The binder covered a surface formed by two helical stretches, a short loop and the end of the target chain, where small nonpolar side chains lay among polar groups and exposed backbone. The target was the POU-specific domain of human POU domain, class 6, transcription factor 1, and the binder was a nanobody (VHH) of 118 residues.

Target sequence: EDGINLEEIREFAKNFKIRRLSLGLTQTQVGQALTATEGPAYSQSAICRFEKLDITPKSAQKLKPVLEKWLNEAE

Starting nanobody: DVQLVESGGGLVQPGGSLRLSCVASGFNIRIQLMGWVRQAPGKGLEWVSEIKVSGRTNYADSVKGRFAISRDNAKNTLYLQMNRLKPEDTAVYYCARGELRRGRADYAGQGTQVTVSS

Structure prediction before any mutation:
């Protein structure tokens, strides 16, 4: 919204799902990994809602860099 | 309740081999960045190897070609196969979870001693 690139977030969410599946991981497993290192805000539910874009643009903007960093370290 | 327990260390002659094991509990090694660090007598910690969630592996230059990291996800166990051992490899070896190349481990085991000597 205010300076939030919705197309960038949507494209990342699609790519995140593809990359998660390429690692052979469920949303639960990603949530477990992130909860262990980043805290409970990164539950399975949070991963699921992010992939569906069933969250606010502001929340998606906050999650994106954490998820991107995690993917980069996991690959 | 996270625990890492190393084993398999010992005394070995130069040129010999050892296989270290690290049994993890309280978390799933399949979904974590895991690796090995070592500490030689009177020295600081030295990163040895890592295995990424993807299965991709990386090694310090000093051990590349001689050591092999692997994991058995069903046994929740991490391994370090050490071949062509040199006296310089003498150290306590620790299994750890985290970004070990960047010096950031959130958990490590008690260590297992490897001594390479004639």
């Amino acid at each position: 919204e205010d300076g939030i690139n919705l197309e960038e977030i949507r494209e990342f969410a699609k790519n995140f799902k593809i990359r998660r599946l390429s690692l052979g991981l469920t949303q639960t497993q990603v949530g477990q990994a992130l909860t262990a290192t980043e805290g409970p805000a990164y539950s399975q539910s949070a991963i699921c809602r992010f992939e569906k874009l069933d969250i606010t643009p502001k929340s998606a903007q906050k999650l994106k860099p954490v998820l991107e960093k995690w993917l980069n370290e996991a690959e | 309740d996270v625990q890492l327990v190393e084993s398999g260390g010992g005394l070995v002659q130069p040129g010999g081999s050892l296989r270290l094991s690290c049994v993890a509990s309280g978390f799933n090694i399949r979904i974590q960045l895991m690796g090995w660090v070592r500490q030689a007598p009177g020295k600081g910690l030295e990163w040895v190897s890592e295995i990424k969630v993807s299965g991709r592996t990386n090694y310090a230059d000093s051990v590349k070609g001689r050591f092999a990291i692997s994991r058995d996800n069903a046994k929740n166990t991490l391994y370090l196969q050490m071949n062509r051992l040199k006296p310089e490899d003498t150290a306590v070896y620790y299994c750890a979870r985290g970004e070990l190349r960047r010096g950031r481990a959130d958990y490590a085991g008690q260590g297992t001693q490897v001594t390479v000597s004639s």

Nothing here was measured in an experiment; all structures and binding effects were computational predictions. Numbering runs sequentially along each chain and follows no antibody scheme. A script chose each round's edits and applied them to the template, meaning the best design so far. Edited positions always belong to the nanobody.

At the start, nanobody R30 and I31 met the target around L23 and the helix carrying Q29, Q32 and A33. Nanobody V53 and S54 hydrogen-bonded to the backbone of target A74, and nanobody R102 formed a salt bridge with target E73.

Round 1 combined R to D at position 30, I to V at position 31 and Q to F at position 32. R30 had hydrogen-bonded to the backbone of target L23, I31 had rested against target Q29, Q32 and A33, and nanobody Q32 had grazed target A33, A36 and T37. The computed verdict was detrimental, and the template was kept. The variant had no reliable pose, so the loss could not be traced to any one edit.

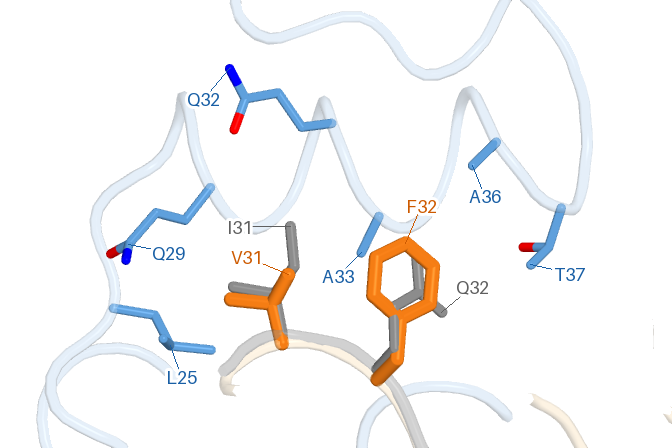
I to V at position 31 and Q to F at position 32 near target Q29, Q32, A33 and A36, with old side chains gray, new ones orange and target residues blue. These views use one predicted model apiece and draw its polar contacts as dashes; the text counts only contacts that most of the models share.

Round 2 paired Q to F at position 32 with N to Y at position 58. The glutamine had only brushed the target helix, and N58 had made no lasting contact. Our model suggested that the pair enhanced recognition of the target, and it became the template. F32 lay against target A33 and A36, nanobody K52 gained a hydrogen bond to the backbone of target E73, and Y58 found no steady partner. Alanines leave room for a flat ring to cover a helix, a plausible source of the gain, although neither edit was tested alone.

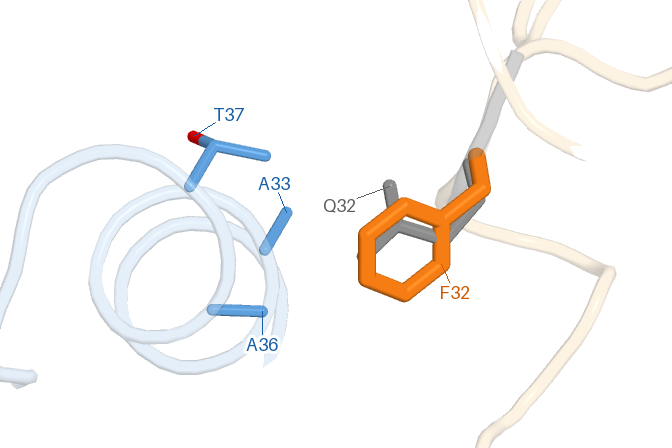
Q to F at position 32, with target A33, A36 and T37.

Round 3 changed R to Y at position 30, where arginine had bonded to the backbone of target L23. By the prediction, this probably impaired binding, and it was dropped. Y30 kept that bond and added packing against target L25, while nanobody L33 and S54 also gained contacts. The contacts did not explain the loss; arginine's charge or flexibility may have suited this loop better than a rigid ring.

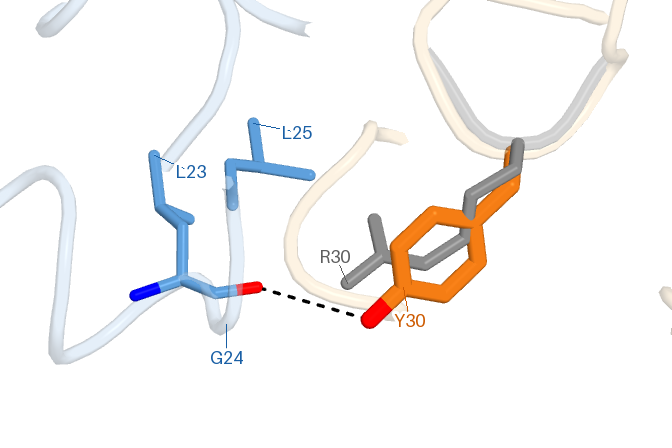
R to Y at position 30, beside target L23, G24 and L25.

Round 4 changed E to H at position 99. The glutamate had leaned on target E73, placing two negative charges close together. The modeled complex suggested tighter binding than the template's, and the edit was carried forward. H99 still packed against target E73, although nanobody K52 lost its bond to that residue's backbone. Relief of repulsion may have helped in this particular template, without implying a general charge preference.

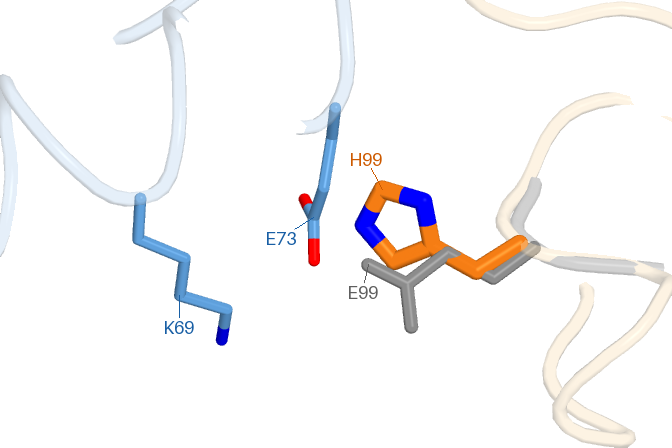
E to H at position 99, with target K69 and E73.

Round 5 made three edits: K to Y at position 52, V to Y at position 53 and R to H at position 56. K52 had skimmed target N72 through E75, V53 had packed against target A74 and bonded to it backbone to backbone, and R56 had grazed target E75. The predicted verdict was strongly detrimental, so the template stood. No dependable pose emerged. Two added rings may have crowded the close backbone pairing.

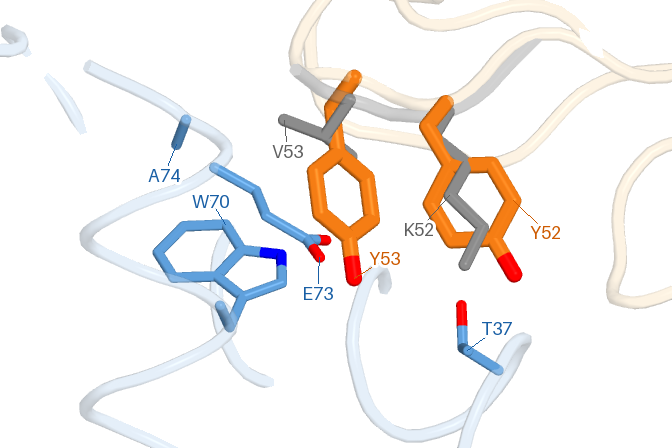
V to Y at position 53 and K to Y at position 52, with the old binder laid onto the new pose beside target T37, W70, E73 and A74.

Round 6 combined F to S at position 32 with K to R at position 52. F32 had covered target A33 and A36, while K52 had lightly touched the target's last residues. Our model suggested that the pair hindered recognition, and it was discarded. S32 held no steady contact, whereas R52 bonded to the backbone of target N72 and E75 and lay against A74 and E75. Losing the ring's nonpolar cover probably outweighed those additions.

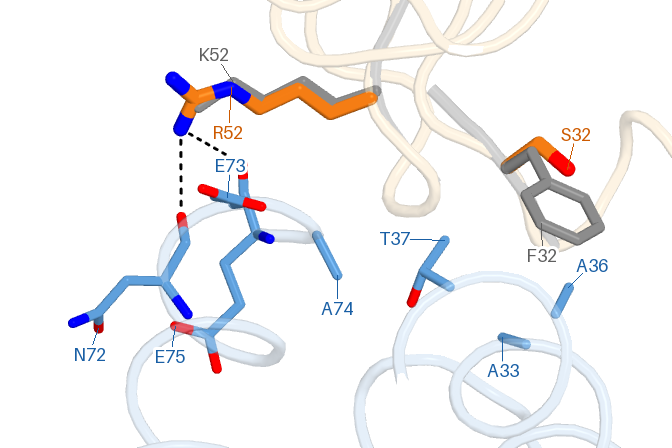
K to R at position 52 and F to S at position 32, with target A33, A36 and N72 through E75.

Round 7 paired K to H at position 52 with S to V at position 54. K52 had been in loose contact with the target's end, and S54 had shared a backbone hydrogen bond with target A74 while resting on E75. The pair was predicted to impair binding severely and was not kept. The variant could not be placed with confidence. Branched, nonpolar valine may have fitted poorly where a small polar serine had sat.

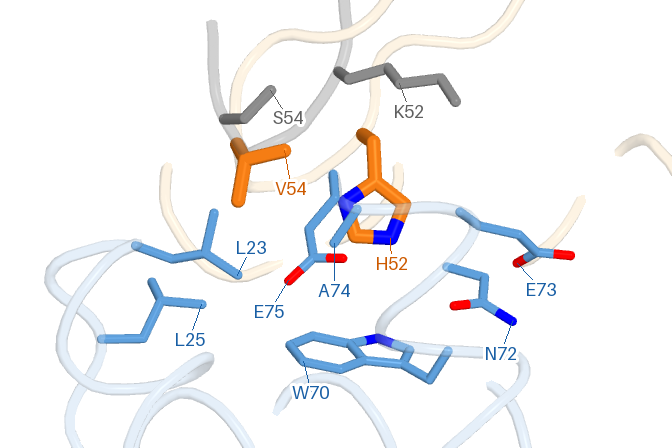
S to V at position 54 and K to H at position 52, near target L23, L25 and N72 through E75.

Round 8 brought together H to E at position 99, R to G at position 102 and D to K at position 106. H99 had packed against target E73, R102 by then had no stable partner, and D106 had grazed target T37. The modeled complex suggested tighter binding, and all three edits entered the template. E99 again sat near the like charge of target E73, and neither G102 nor K106 made steady contact. Nanobody R104, however, was no longer close to target K69. Easing that repulsion or changing the loop's flexibility may have helped, but no single edit could be credited.

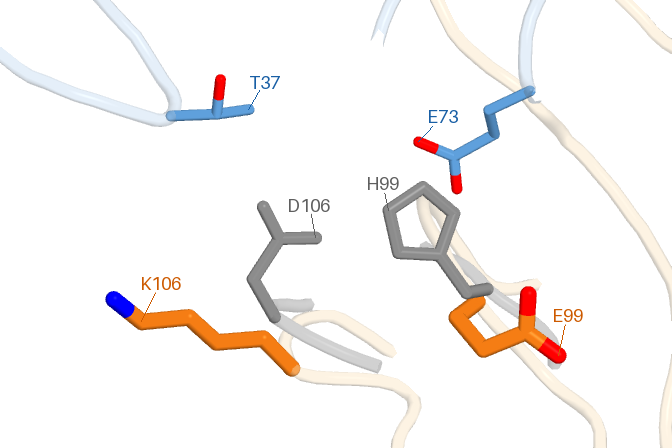
H to E at position 99 and D to K at position 106, with target T37 and E73.

Round 9 introduced N to Y at position 28, F to I at position 32 and E to R at position 99. N28 had lacked a steady partner, F32 had covered target A33 and A36, and E99 had neighbored target E73. The computed verdict was strongly detrimental, and the template stayed. R99 formed salt bridges with target E38 and E73 but also pressed against positively charged K69. Y28 made no lasting contact, and I32 met target T37 in place of the alanines. The new bridges apparently could not make up for the altered helix packing.

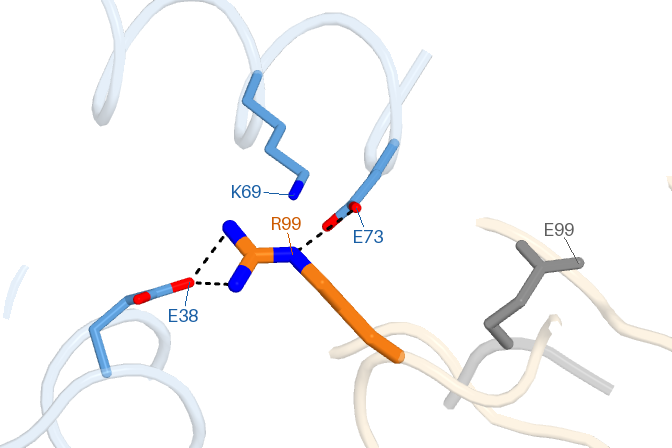
E to R at position 99, among target E38, K69 and E73.

Round 10 paired I to V at position 31 with K to R at position 106. I31 had spanned target Q29, Q32 and A33, and K106 had held no steady contact. Our model suggested that the pair hindered recognition, so it was set aside. V31 no longer reached target Q32, R106 remained unengaged, and nanobody L33 lost its packing against target E73. The shorter valine probably filled the helix surface less well.

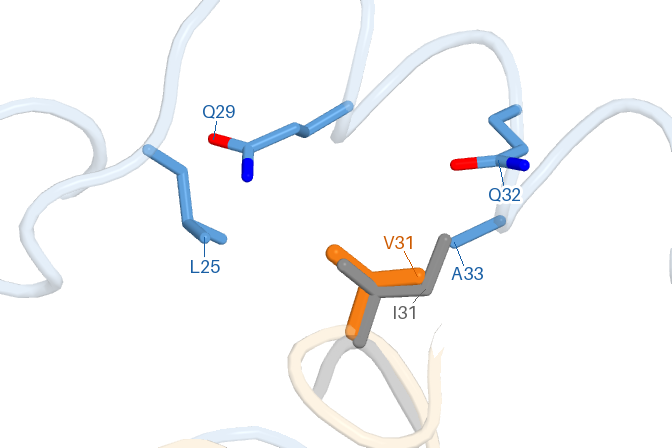
I to V at position 31, with target L25, Q29, Q32 and A33.

Round 11 changed only I to L at position 31, again replacing the side chain that spanned target Q29, Q32 and A33. As modeled, this probably made no difference to binding, and isoleucine was retained. L31 packed against target Q29 alone, nanobody L33 came off target E73, and nanobody V53 lost its backbone bond to target A74. The contacts did not explain the even result, though keeping the same nonpolar volume may have been enough.

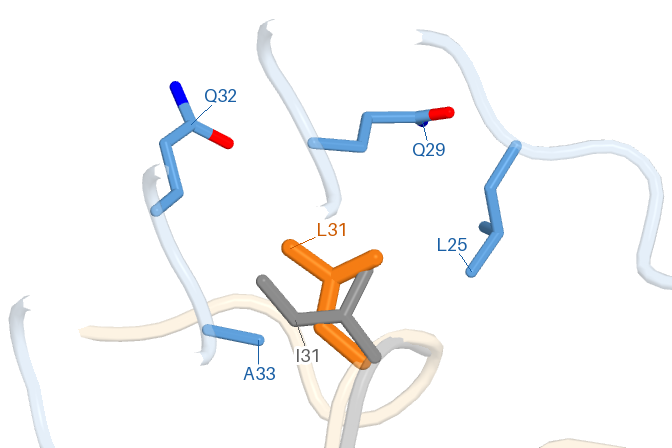
I to L at position 31, facing target L25, Q29, Q32 and A33.

Round 12 changed R to W at position 30, whose arginine had bonded to the backbone of target L23. The modeled complex suggested much looser binding, and the edit was rejected. W30 lay against target L25 and Q29 without that bond. Nanobody F32 and K52 gained packing, but I31 lost target Q29 and Q32, and L33 lost target E73. The bulky ring seemed to have displaced its neighbor from the helix.

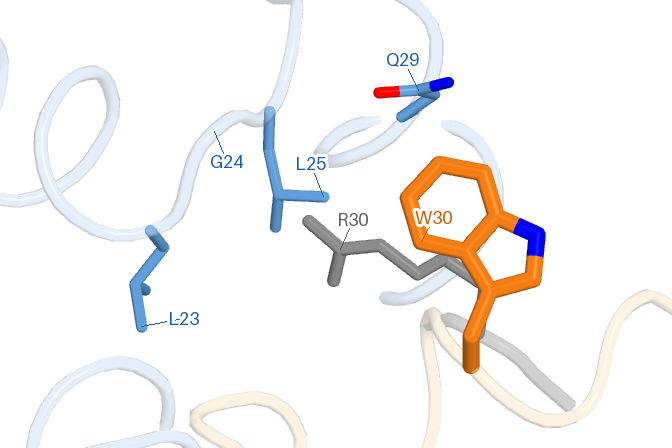
R to W at position 30, with target L23, G24, L25 and Q29.

Round 13 combined G to R at position 102, G to R at position 103 and K to E at position 106. None of the old residues had steadily touched the target. The predicted verdict was detrimental, leaving the template unchanged. Neither arginine found a partner, E106 just reached target T37, and nanobody L33 slipped off target E73. Replacing two glycines may have restricted the loop's shape, an effect that direct contacts would not show.

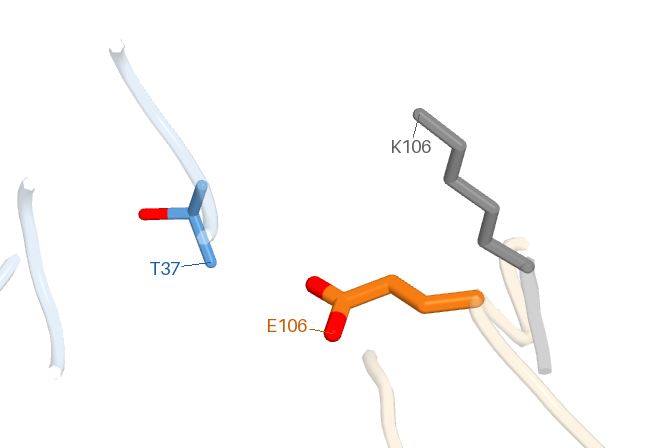
K to E at position 106, beside target T37.

Round 14 changed I to Y at position 31, where isoleucine had rested on target Q29, Q32 and A33. Our model suggested that this greatly hindered recognition, and it was dropped. No trustworthy pose was obtained. Tyrosine's long, rigid side chain was probably too large for a site that accommodated isoleucine or leucine.

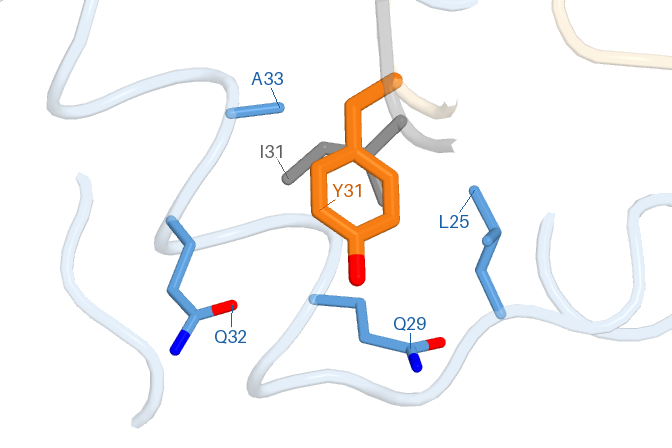
I to Y at position 31, near target L25, Q29, Q32 and A33.

Round 15 changed E to K at position 99, reversing a negative charge that had sat near target E73. The prediction was that this probably left binding about the same, and the template kept glutamate. K99 formed a salt bridge with target E73 but approached the like charge of target K69, and nanobody L33 lost its packing. With both charges nearby on the target, attraction and repulsion may have canceled.

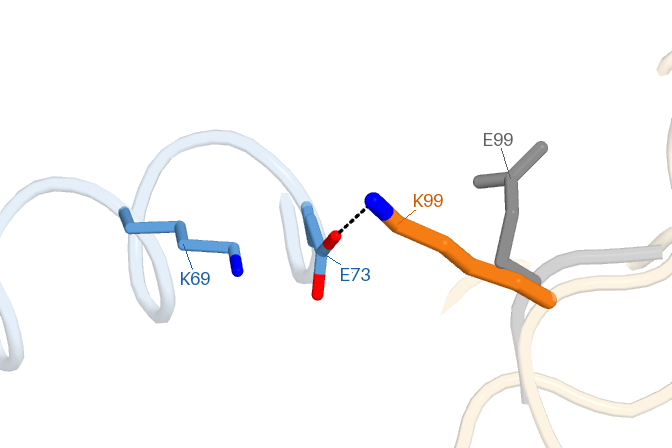
E to K at position 99, with target K69 and E73.

Round 16 paired L to K at position 33 with K to H at position 52. L33 had leaned on target E73, and K52 in this template had bonded to the backbone of target E75. The modeled complex suggested essentially unchanged binding, so neither edit was adopted. K33 only grazed target E73, while H52 bonded to the backbone of target E73 and E75, and nanobody S54 gained a bond to the latter. These bonds may have offset the lost packing. Histidine's acceptance here also cast suspicion on the valine in round 7.

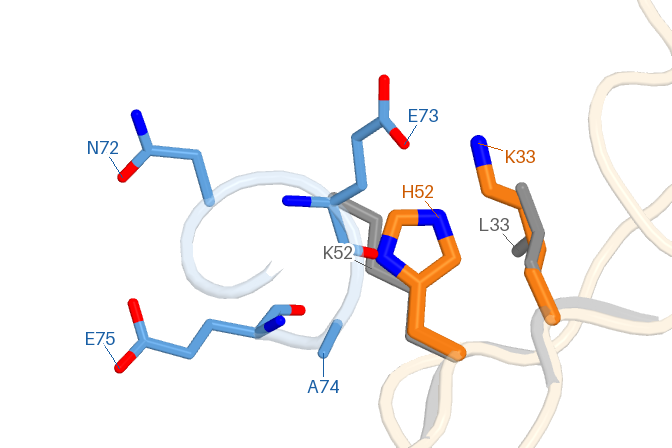
K to H at position 52 and L to K at position 33, with target N72 through E75.

Round 17 combined R to F at position 30, K to R at position 52 and S to V at position 54. The old residues had bonded to the backbone of target L23, E75 and A74, respectively. The computed verdict was strongly detrimental, and the template stood. R52 made extensive contact with the target's end and V54 kept the backbone pairing, but F30 merely brushed target L25. Nanobody I31 also lost target Q32 and A33. Added contact at the chain end apparently could not replace the hold on the loop and helix.

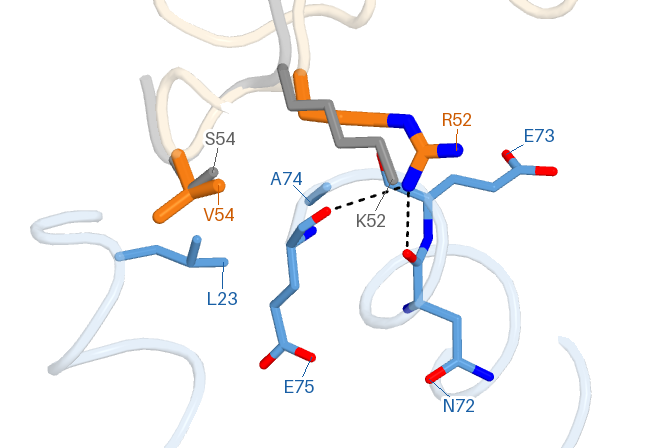
K to R at position 52 and S to V at position 54, with target L23 and N72 through E75.

Round 18 introduced N to H at position 28, I to L at position 31 and S to F at position 54. N28 had made no stable contact, I31 had lain on the target helix, and S54 had met target A74 and E75. The set was predicted to impair binding severely and was discarded. Its pose was too uncertain to interpret. Since leucine alone had been tolerated, the large ring at position 54 was a plausible but unproven cause.

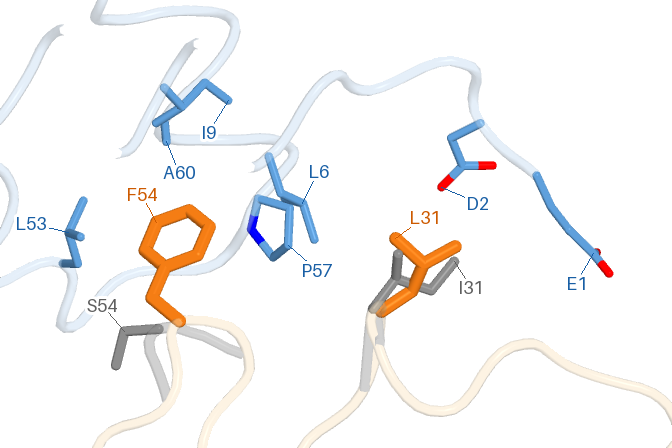
S to F at position 54 and I to L at position 31, with the old binder laid onto the new pose near target L6, I9, L53 and P57.

The best design overall was the template from round 8, predicted to bind far better than the start, with moderate confidence in its interface. It carried Q to F at position 32, N to Y at position 58, R to G at position 102 and D to K at position 106. Position 99 had returned to glutamate.

Final nanobody: DVQLVESGGGLVQPGGSLRLSCVASGFNIRIFLMGWVRQAPGKGLEWVSEIKVSGRTYYADSVKGRFAISRDNAKNTLYLQMNRLKPEDTAVYYCARGELRGGRAKYAGQGTQVTVSS

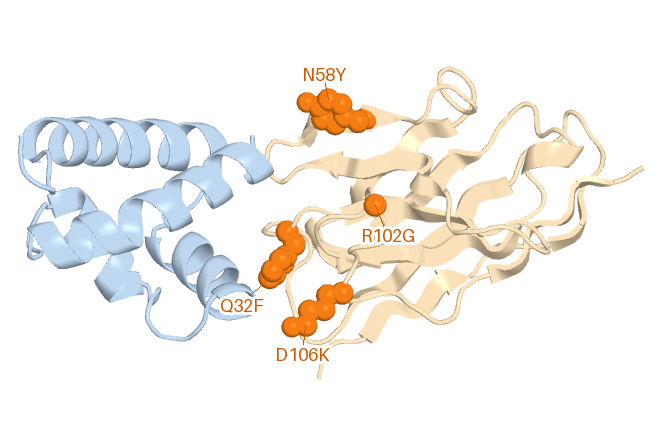
The whole final complex, with the target pale blue, the binder pale orange and side chains that differ from the start as orange spheres.

The predictions favored a binder that held the target's loop and helix together with its chain end. On the first side, they favored arginine at position 30 for the backbone of target L23, isoleucine or leucine at position 31 beside target Q29, and phenylalanine at position 32 over target A33 and A36. At the chain end, they favored compact V53 and S54 pairing with the backbone of target A74, supported by a hydrogen-bond donor such as lysine or histidine at position 52. Position 99 accepted either charge, and the best design had glycines at positions 102 and 103. The predictions argued against aromatic residues at positions 30 and 31 and, from combined edits only, against giving up F32, placing rings at positions 52 and 53, or enlarging position 54. Extra salt bridges and hydrogen bonds did not rescue predicted binding in variants that had lost packing on the target's alanines.